Point mutants of an antibody Fv against a Pseudomonas TfoX N-terminal domain-containing protein

Target sequence: MSSSREYLTFILDQLEPLGHLSNKRMFGCTGIYLNGLMFALIDSDNSIYVKSDADSVALFDAAECHPFTYRSRGREVALSYWSVPHSAVDDRDELLFWARRGVEAAVRGSHKV

Starting Fv sequence: VH: QVQLQESGPGLVKPSETLSLTCTVSGFSDEDHFDHWVRQAPGKGLEWLGVIYNEGIRHYNTPFTSRLTISVDTSKNQFSLKLSSVTAADTAVYYCARAAARNEYHWGQGTLVTVSS VL: EIVLTQSPDFQSVTPKEKVTITCRASQSVSNHLHWYQQKPDQSPKLLIKHANQLQSGIPSRFSGSGSGTDFTLTINSLEAEDAATYYCQQGYSYPRTFGQGTKLEIK

A model of the two together, with the target as the first chain:
């Protein structure tokens, strides 16, 4: 298994066509941002999740993905992020497909504030 | 509701290309994943491949060199081509669609026999 | 590739009895394990999705359990119409794979 830093570098390189990417460590995972909007995260096990919302969640369900969850105060909490199919990591076009769904959801969510 | 129907020749000669079409009716315009599965007589189910997003494809390992799955969105169809067939490719071929709301829809299956 | 191994391959069962079919994955599939029923000359029918989610229209005598590598399909009071072949299928990774099948017959 690649280290978390090597894995992050690989994922950022694969996602380069999206535009200017940045990342930030947070709560045991790493958030990935496009133009200041968080659209993806990588957990401590090097699993990739992308932002979802009511418009996109059906796609993730049809692909048999699962929501990102973590434990807080003894409870399992689900975020509005869903896993990317494992096959996508090794296929740039497929990874970009899922990442773009995350960017779209992040943009939609940015208009609700 | 969503309905899938396989169509194509039921008899194919060895070394030729097996070609099937799955026609989908009753479908709303939402994201979906289109699969082909086959079952040789008296045998279990064998997943062949999937297509989504206008051409993202995954094929089962033994078929990567012989299998092509494609879509025709204007006709609401997806298709399978399997080249260089032998008697071992004789099977019932199923198309299936995985769609939103945990919907899995299968066609009725079509038997394709490979024989000279 | 993830190999799914079912047990038993074949079982002859008395009506009203409890039937248990197992599926072992060669590596973890989390909860992405589905169960299908197939009767002769019919297409497969989804019974249970994601290990334990009973599909609409499926009798409540069917249930599923497990996660990771070990999964179980249970039929709590077998009916005559349950004579069929049962397959597990993983949706965790590509290629998708099926177990070899378990054929149930009624005594």
């Amino acid at each position: 298994m690649s280290s978390s830093r090597e894995y992050l570098t690989f994922i950022l390189d694969q996602l380069e066509p999206l535009g200017h990417l940045s990342n930030k460590r947070m709560f045991g995972c790493t958030g990935i941002y496009l133009n200041g909007l968080m659209f993806a995260l990588i957990d401590s096990d090097n699993s990739i999740y992308v932002k979802s919302d009511a418009d996109s969640v059906a796609l993730f369900d049809a692909a048999e993905c699962h929501p990102f969850t973590y434990r807080s105060r003894g409870r399992e909490v689900a975020l509005s992020y869903w896993s990317v199919p494992h096959s996508a990591v090794d296929d740039r076009d497929e990874l970009l497909f899922w990442a773009r769904r995350g960017v779209e959801a992040a943009v939609r969510g940015s208009h609700k504030v | 509701q969503v309905q899938l129907q396989e169509s194509g020749p039921g008899l194919v000669k060895p070394s030729e290309t097996l070609s099937l079409t799955c026609t989908v009716s009753g479908f709303s315009d939402e994201d979906h994943f289109d699969h082909w599965v086959r079952q040789a007589p008296g045998k279990g189910l064998e997943w062949l491949g999937v297509i989504y997003n206008e051409g993202i494809r995954h094929y089962n390992t033994p078929f990567t060199s012989r299998l092509t799955i494609s879509v025709d969105t204007s006709k609401n169809q997806f298709s399978l081509k399997l080249s260089s067939v032998t008697a071992a490719d004789t099977a019932v071929y199923y198309c299936a669609r995985a769609a939103a709301r945990n919907e899995y829809h299968w066609g009725q299956g079509t038997l394709v026999t490979v024989s000279s | 590739e993830i190999v799914l191994t079912q047990s038993p391959d074949f079982q002859s069962v008395t009506p009203k009895e409890k039937v248990t079919i197992t599926c072992r994955a060669s590596q973890s599939v989390s909860n992405h394990l589905h169960w299908y029923q197939q009767k002769p000359d019919q297409s497969p029918k989804l019974l249970i999705k994601h290990a334990n989610q009973l599909q609409s229209g499926i009798p409540s005598r069917f249930s599923g359990s497990g996660s990771g590598t070990d999964f179980t399909l249970t039929i709590n009071s077998l009916e005559a119409e349950d004579a069929a072949t049962y397959y597990c299928q993983q949706g965790y990774s590509y290629p998708r794979t099926f177990g070899q099948g378990t054929k149930l017959e009624i005594k």

The site on the target, a TfoX N-terminal domain-containing protein from Pseudomonas, draws mainly on three stretches. Helical residues Ala58, Leu59, Asp61, Ala62 and Ala63 lead into a loop carrying Glu64, Cys65 and His66. Pro85, His86 and Ser87 form a second patch, and helical Glu94, Phe97 and Trp98 a third. Target residues carry no prefix, while binder residues are marked H: (heavy) or L: (light) and numbered sequentially along each chain.

All structures and effects described here are predictions from a structural model, and none has been verified by experiment. Each mutant is compared with the parent sequence, meaning the best design up to that point.

The mutant L:Arg96Leu is classified as neutral for predicted affinity. In the starting design this CDR-L3 arginine only grazes Ala63 and Glu64, and leucine makes no lasting contact, so there appears to be little to lose. The mutation is not retained.

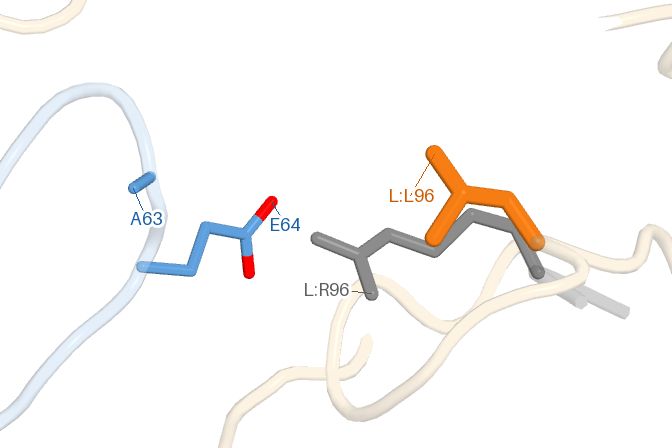
L:Arg96Leu beside Ala63 and Glu64, with the old side chain in gray, the new one in orange and target residues in blue. These views use one predicted model apiece and draw its polar contacts as dashes; the description keeps to bonds found in a majority of the models.

For H:Phe33Arg, the computed verdict is a large loss. The CDR-H1 phenylalanine rests against Leu59, Ala62, Ala63 and Trp98, a nonpolar patch spanning two helices. With arginine the model finds no reliable pose, plausibly because a charged group is costly to bury there. Phenylalanine stays.

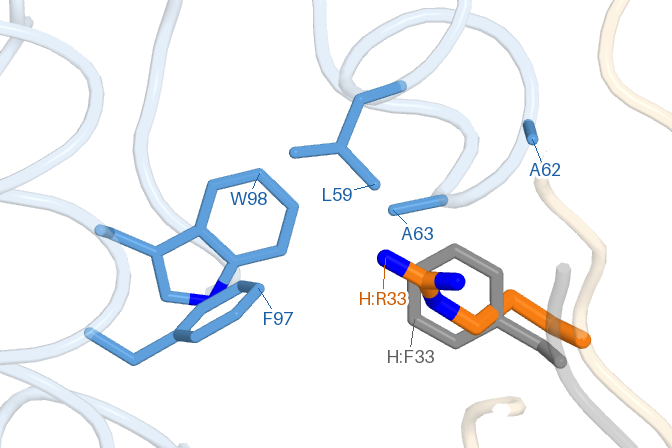
H:Phe33Arg with target residues Leu59, Ala62, Ala63, Phe97 and Trp98.

Calculations indicate that L:Tyr92His is neutral toward complex formation. The CDR-L3 tyrosine lies against His86 and hydrogen-bonds to it, whereas the smaller histidine scarcely reaches it. Those contacts seem to contribute little in the starting design, which remains the parent sequence.

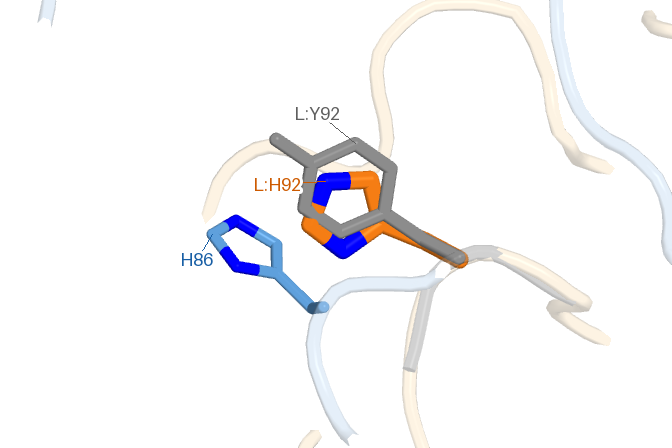
L:Tyr92His next to target His86.

H:His58Val seems to hurt predicted binding and is set aside. The CDR-H2 histidine sits against Glu94 and forms a hydrogen bond with it. Valine is shorter and has no polar group to offer a carboxylate, but the mutant cannot be placed with confidence, so its contacts are unknown.

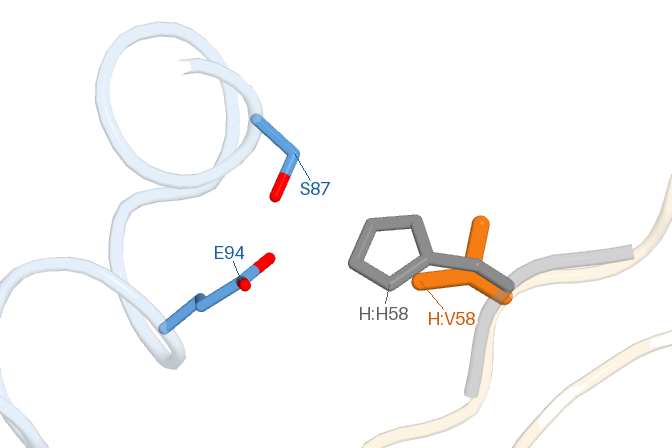
H:His58Val laid onto the earlier design's pose, with Ser87 and Glu94.

With L:Arg96Asn present, the binder's hold on the target is expected to stay about the same. Asparagine, like leucine, gives up the marginal contact with Ala63 and Glu64. The starting design thus tolerates both a polar and a nonpolar replacement, and arginine is kept.

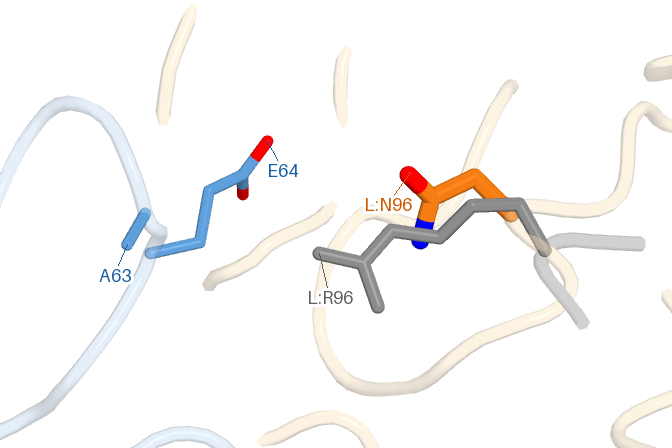
L:Arg96Asn near target Ala63 and Glu64.

Per the model, H:Glu103Arg probably boosts affinity by a large margin. Neither side chain at this CDR-H3 position touches the target steadily, but the interface adjusts elsewhere. H:Tyr52 gains packing against Leu59, H:Ile56 against Trp98 and H:Ala100 against Asp61. Meanwhile H:Tyr52 loses its hydrogen bond to Glu94, H:Asn53 leaves Phe97, and L:His32 no longer packs against Glu64. One possible explanation is electrostatic, since a positive charge should suit a site bearing Asp61, Glu64 and Glu94 better than a negative one. This mutant becomes the parent sequence.

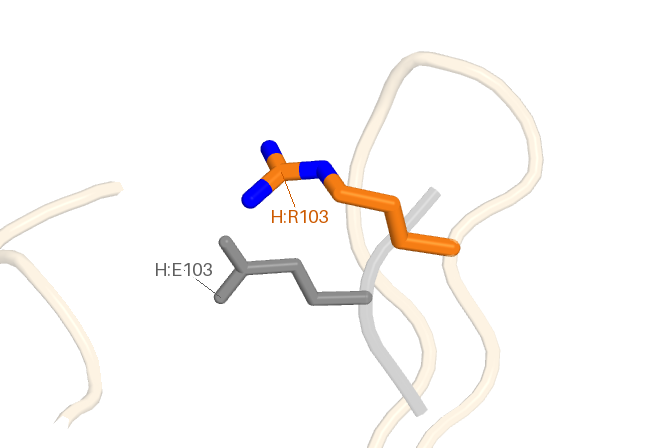
H:Glu103Arg, with no target residue close enough to be drawn.

The mutant H:His35Phe is classified by the model as strongly affinity-reducing and is dropped. Neither residue at this CDR-H1 position makes a stable target contact. However, H:Tyr52 trades Leu59 for Glu94 and Trp98, H:Ile56 leaves Trp98, and L:His32 loses a hydrogen bond to His66. The larger, nonpolar ring may act indirectly by disturbing the support beneath the binding loops.

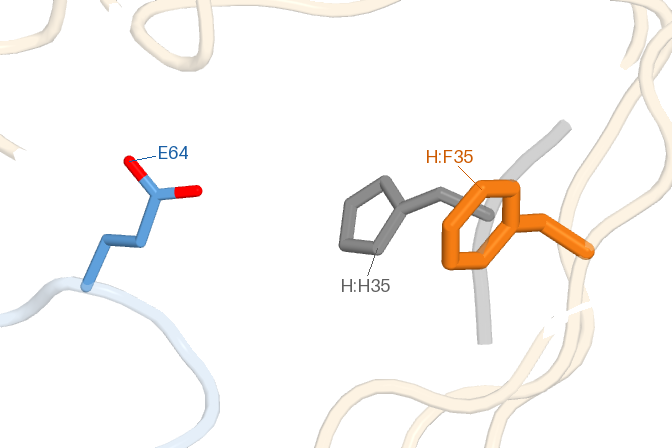
H:His35Phe with target Glu64.

For H:His58Gln, the verdict is a large predicted loss, so histidine again stays. Glutamine preserves the hydrogen bond to Glu94 and adds one to Asp91, while H:Tyr52 gains hydrogen bonds to Glu94 and Trp98. Yet the packing of H:Tyr52 with Leu59 and of H:Ile56 with Trp98 disappears. Taken with the valine result, this suggests that the shape of the histidine ring matters and that hydrogen bonding alone cannot replace it.

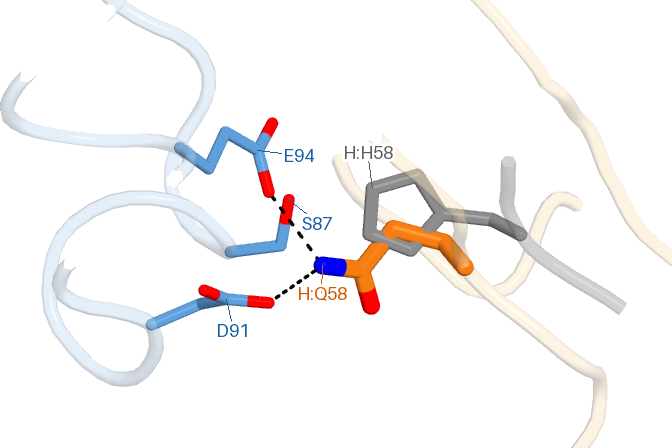
H:His58Gln among target residues Ser87, Asp91 and Glu94.

Calculations indicate that H:Phe33Arg, now made in the parent sequence carrying H:Arg103, strongly disfavors complex formation. The ring that covers Leu59, Ala62, Ala63 and Trp98 is removed, and once more no dependable pose emerges. The improved background does not rescue this mutation, and it is discarded.

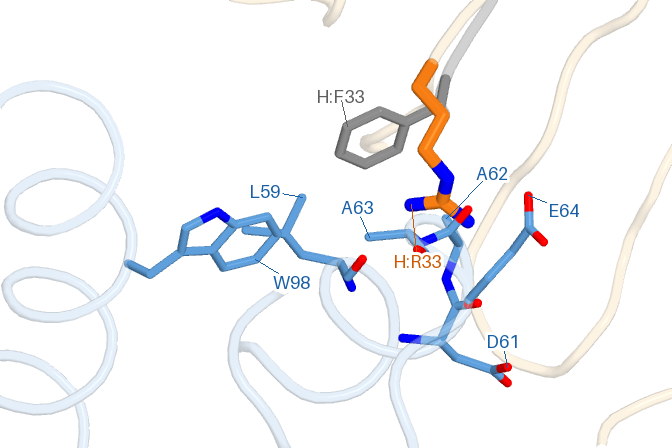
H:Phe33Arg laid onto the earlier design's pose, with Leu59, Asp61, Ala62, Ala63, Glu64 and Trp98.

H:Gly55Glu seems to help binding in the model. Glycine at this CDR-H2 position has no steady contact, whereas glutamate reaches Phe97 and lies against it. No salt bridge appears, so the benefit may come from its methylene groups meeting the aromatic ring. The mutation joins H:Glu103Arg in the parent sequence.

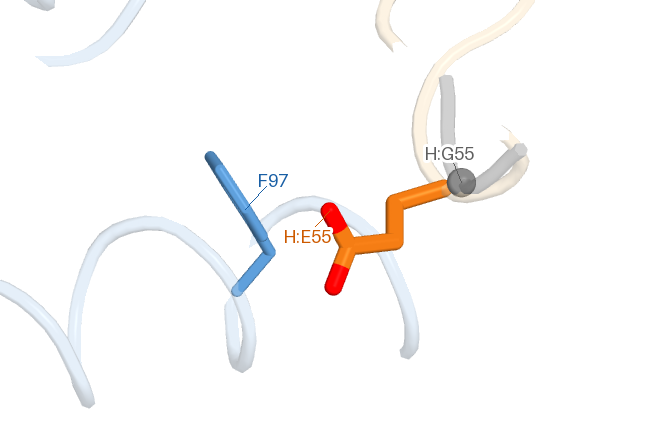
H:Gly55Glu beside target Phe97.

With L:Gln55Met in place, the predicted hold on the target is essentially unchanged. Neither glutamine nor methionine at this CDR-L2 position engages the target, which is consistent with the change in polarity having little effect. It is not carried forward.

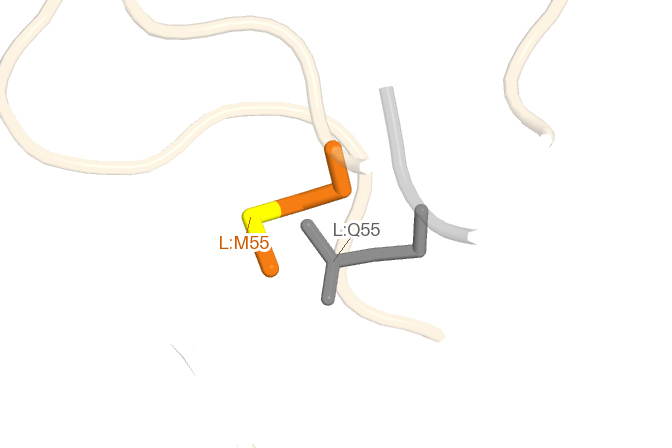
L:Gln55Met, with no target residue near enough to show.

Per the model, L:His32Ser probably raises affinity. The CDR-L1 histidine hydrogen-bonds to the Glu64 backbone and packs against Glu64 and Cys65, while serine only brushes Glu64 and His66. The hydrogen bond from L:His34 to Glu64 is also lost. In exchange, L:Tyr92 forms a backbone-to-backbone hydrogen bond with His86, L:Ser93 bonds to the Ser87 backbone, and L:Tyr94 moves its packing from Ser87 to Pro85. The smaller side chain may let CDR-L3 settle against this patch. This mutant becomes the parent sequence.

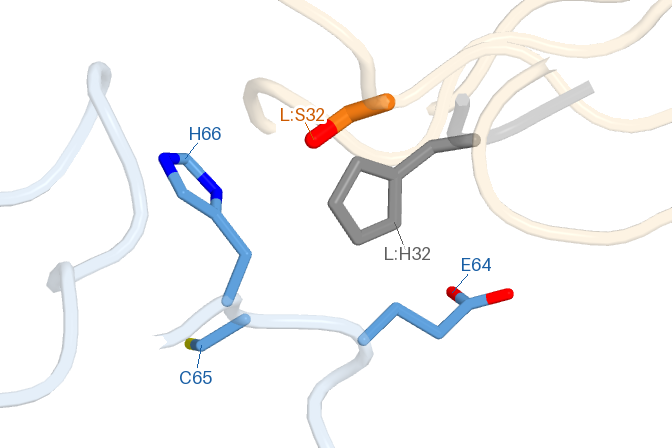
L:His32Ser with target residues Glu64, Cys65 and His66.

The mutant L:Asn31Thr is predicted to be affinity-neutral. Both small polar side chains make only glancing contact with His66 from CDR-L1, so the exchange alters little at the interface. Asparagine is retained.

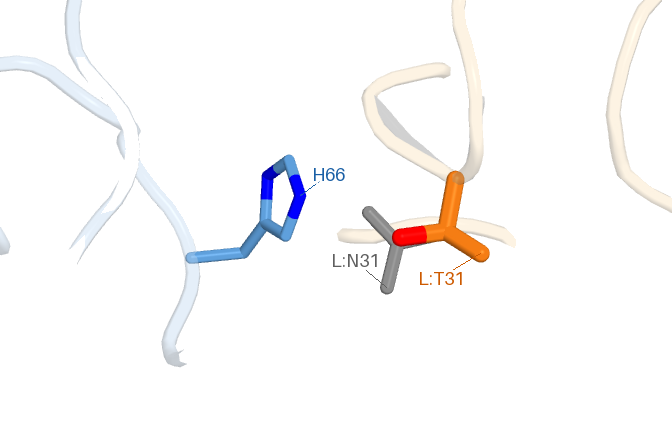
L:Asn31Thr near target His66.

For H:Phe33Thr, the modelled verdict is a large loss. Threonine touches Ala62 and Ala63 and hydrogen-bonds to the Ala62 backbone, but it does not reach Leu59 or Trp98. H:Asp31 gains contact with Ala58, and H:Tyr52 bonds to Glu94 and Trp98. However, H:Tyr52, H:Glu55 and H:Ile56 lose their packing against Leu59, Phe97 and Trp98, respectively. The new polar contacts apparently cannot repay the lost nonpolar ones, and the parent sequence stands.

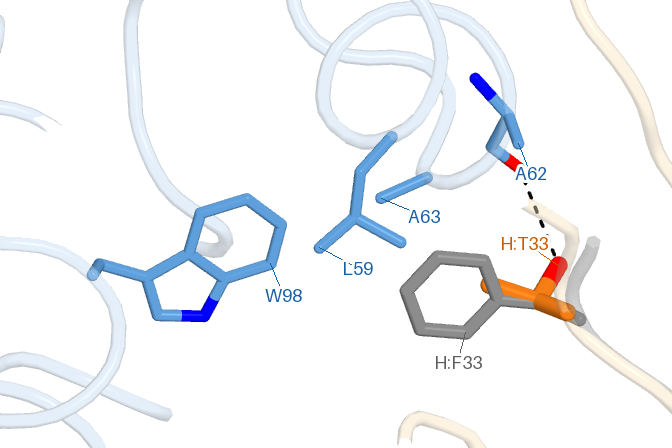
H:Phe33Thr with target residues Leu59, Ala62, Ala63 and Trp98.

Calculations indicate that H:Tyr104His neither favors nor disfavors complex formation. In the current parent sequence this CDR-H3 tyrosine only skims Glu64. Histidine packs against that residue, but the closer contact brings no evident advantage, and tyrosine is kept.

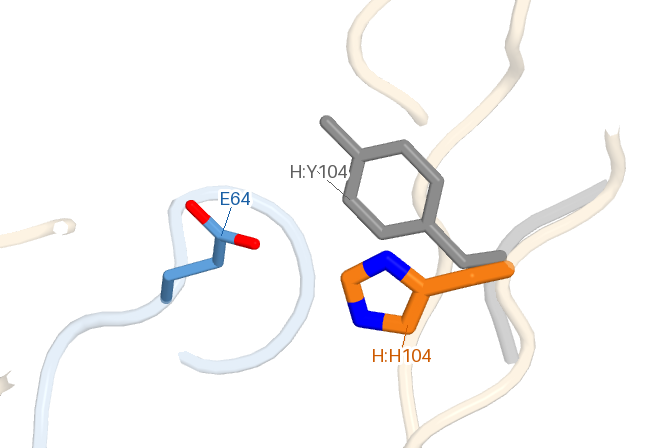
H:Tyr104His beside target Glu64.

L:Tyr94Phe appears neutral for predicted binding and is not adopted. Either ring in CDR-L3 rests on Pro85, and the hydrogen bond to Ser87 survives because it uses the binder's backbone. L:His34 also regains its bond to Glu64. The tyrosine hydroxyl therefore looks dispensable.

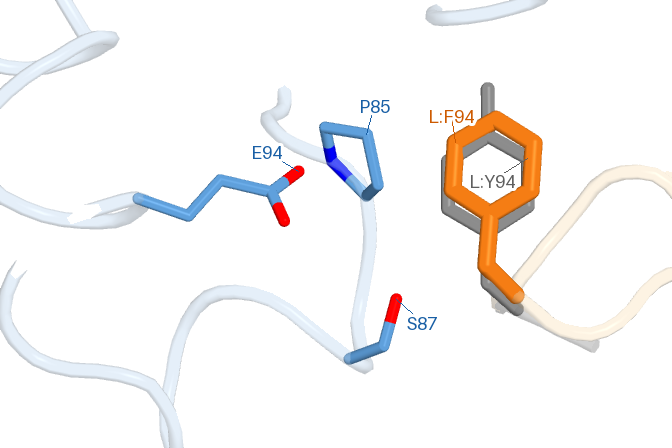
L:Tyr94Phe with target residues Pro85, Ser87 and Glu94.

With H:Phe33Ile present, the binder's hold is expected to loosen greatly. Isoleucine still meets Leu59, Ala63 and Trp98, but it misses Ala62 and the pose shifts. H:Asp31 forms a salt bridge with target Arg101 while approaching the like charge of target Glu104. H:Tyr52 moves from Leu59 to Glu94, H:Glu55 leaves Phe97, and H:Ile56 leaves Trp98. Hydrophobicity alone thus seems insufficient, and the arginine, threonine and isoleucine results together point to a need for the broad, flat ring. The mutation is rejected.

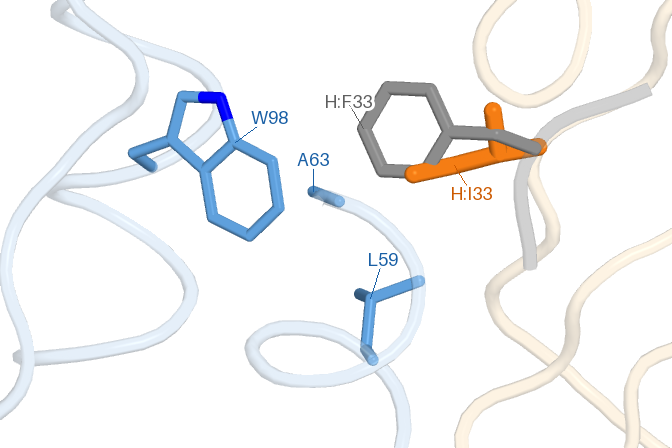
H:Phe33Ile with the old binder laid onto the new pose, showing Leu59, Ala63 and Trp98.

The best design of the series is H:Gly55Glu + H:Glu103Arg + L:His32Ser. It ranks far above the start in predicted binding, and its interface is modelled with confidence.

Final Fv sequence: VH: QVQLQESGPGLVKPSETLSLTCTVSGFSDEDHFDHWVRQAPGKGLEWLGVIYNEEIRHYNTPFTSRLTISVDTSKNQFSLKLSSVTAADTAVYYCARAAARNRYHWGQGTLVTVSS VL: EIVLTQSPDFQSVTPKEKVTITCRASQSVSNSLHWYQQKPDQSPKLLIKHANQLQSGIPSRFSGSGSGTDFTLTINSLEAEDAATYYCQQGYSYPRTFGQGTKLEIK

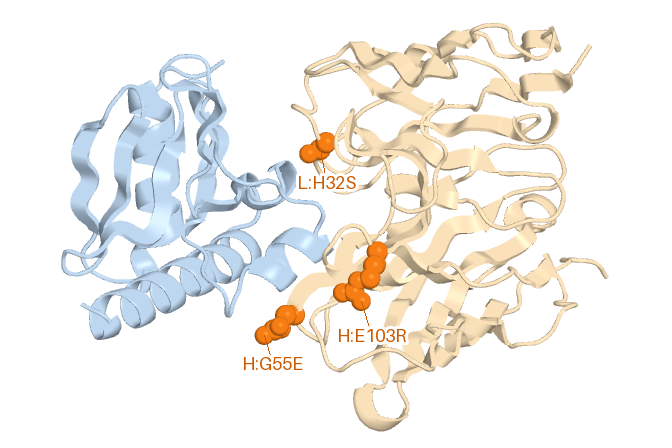
The whole final complex, with the target in pale blue, the binder in pale orange and the side chains that differ from the start as orange spheres.

Against this target, the predictions favor a heavy chain that covers the nonpolar helical surface. Phenylalanine at H:33 spans Leu59, Ala62, Ala63 and Trp98. Around it, aromatic H:Tyr52 meets Leu59 and Phe97, aliphatic H:Ile56 meets Phe97 and Trp98, and glutamate at H:55 is long enough to reach Phe97. Histidine at H:58 is the preferred partner for Glu94. In CDR-H3, H:Ala100 and the backbone of H:Arg101 engage Asp61, and arginine is strongly preferred to glutamate at H:103 despite making no steady contact.

In the light chain, the predictions favor a small serine at L:32, with L:92 to L:94 making backbone-mediated hydrogen bonds to His86 and Ser87 and placing an aromatic ring on Pro85. The substitutions tried at L:31, L:55, L:92, L:94, L:96 and H:104 are tolerated. Those at L:92 and L:96 apply only to the starting design, however, and in the final complex L:Arg96 forms a salt bridge with Glu64 and a hydrogen bond to the Ala63 backbone.

The predictions argue against charged, small or branched residues at H:33, valine or glutamine at H:58, and phenylalanine at H:35. They also disfavor changes that pull H:Tyr52 off Leu59 and H:Ile56 off Trp98, even when new hydrogen bonds appear in return.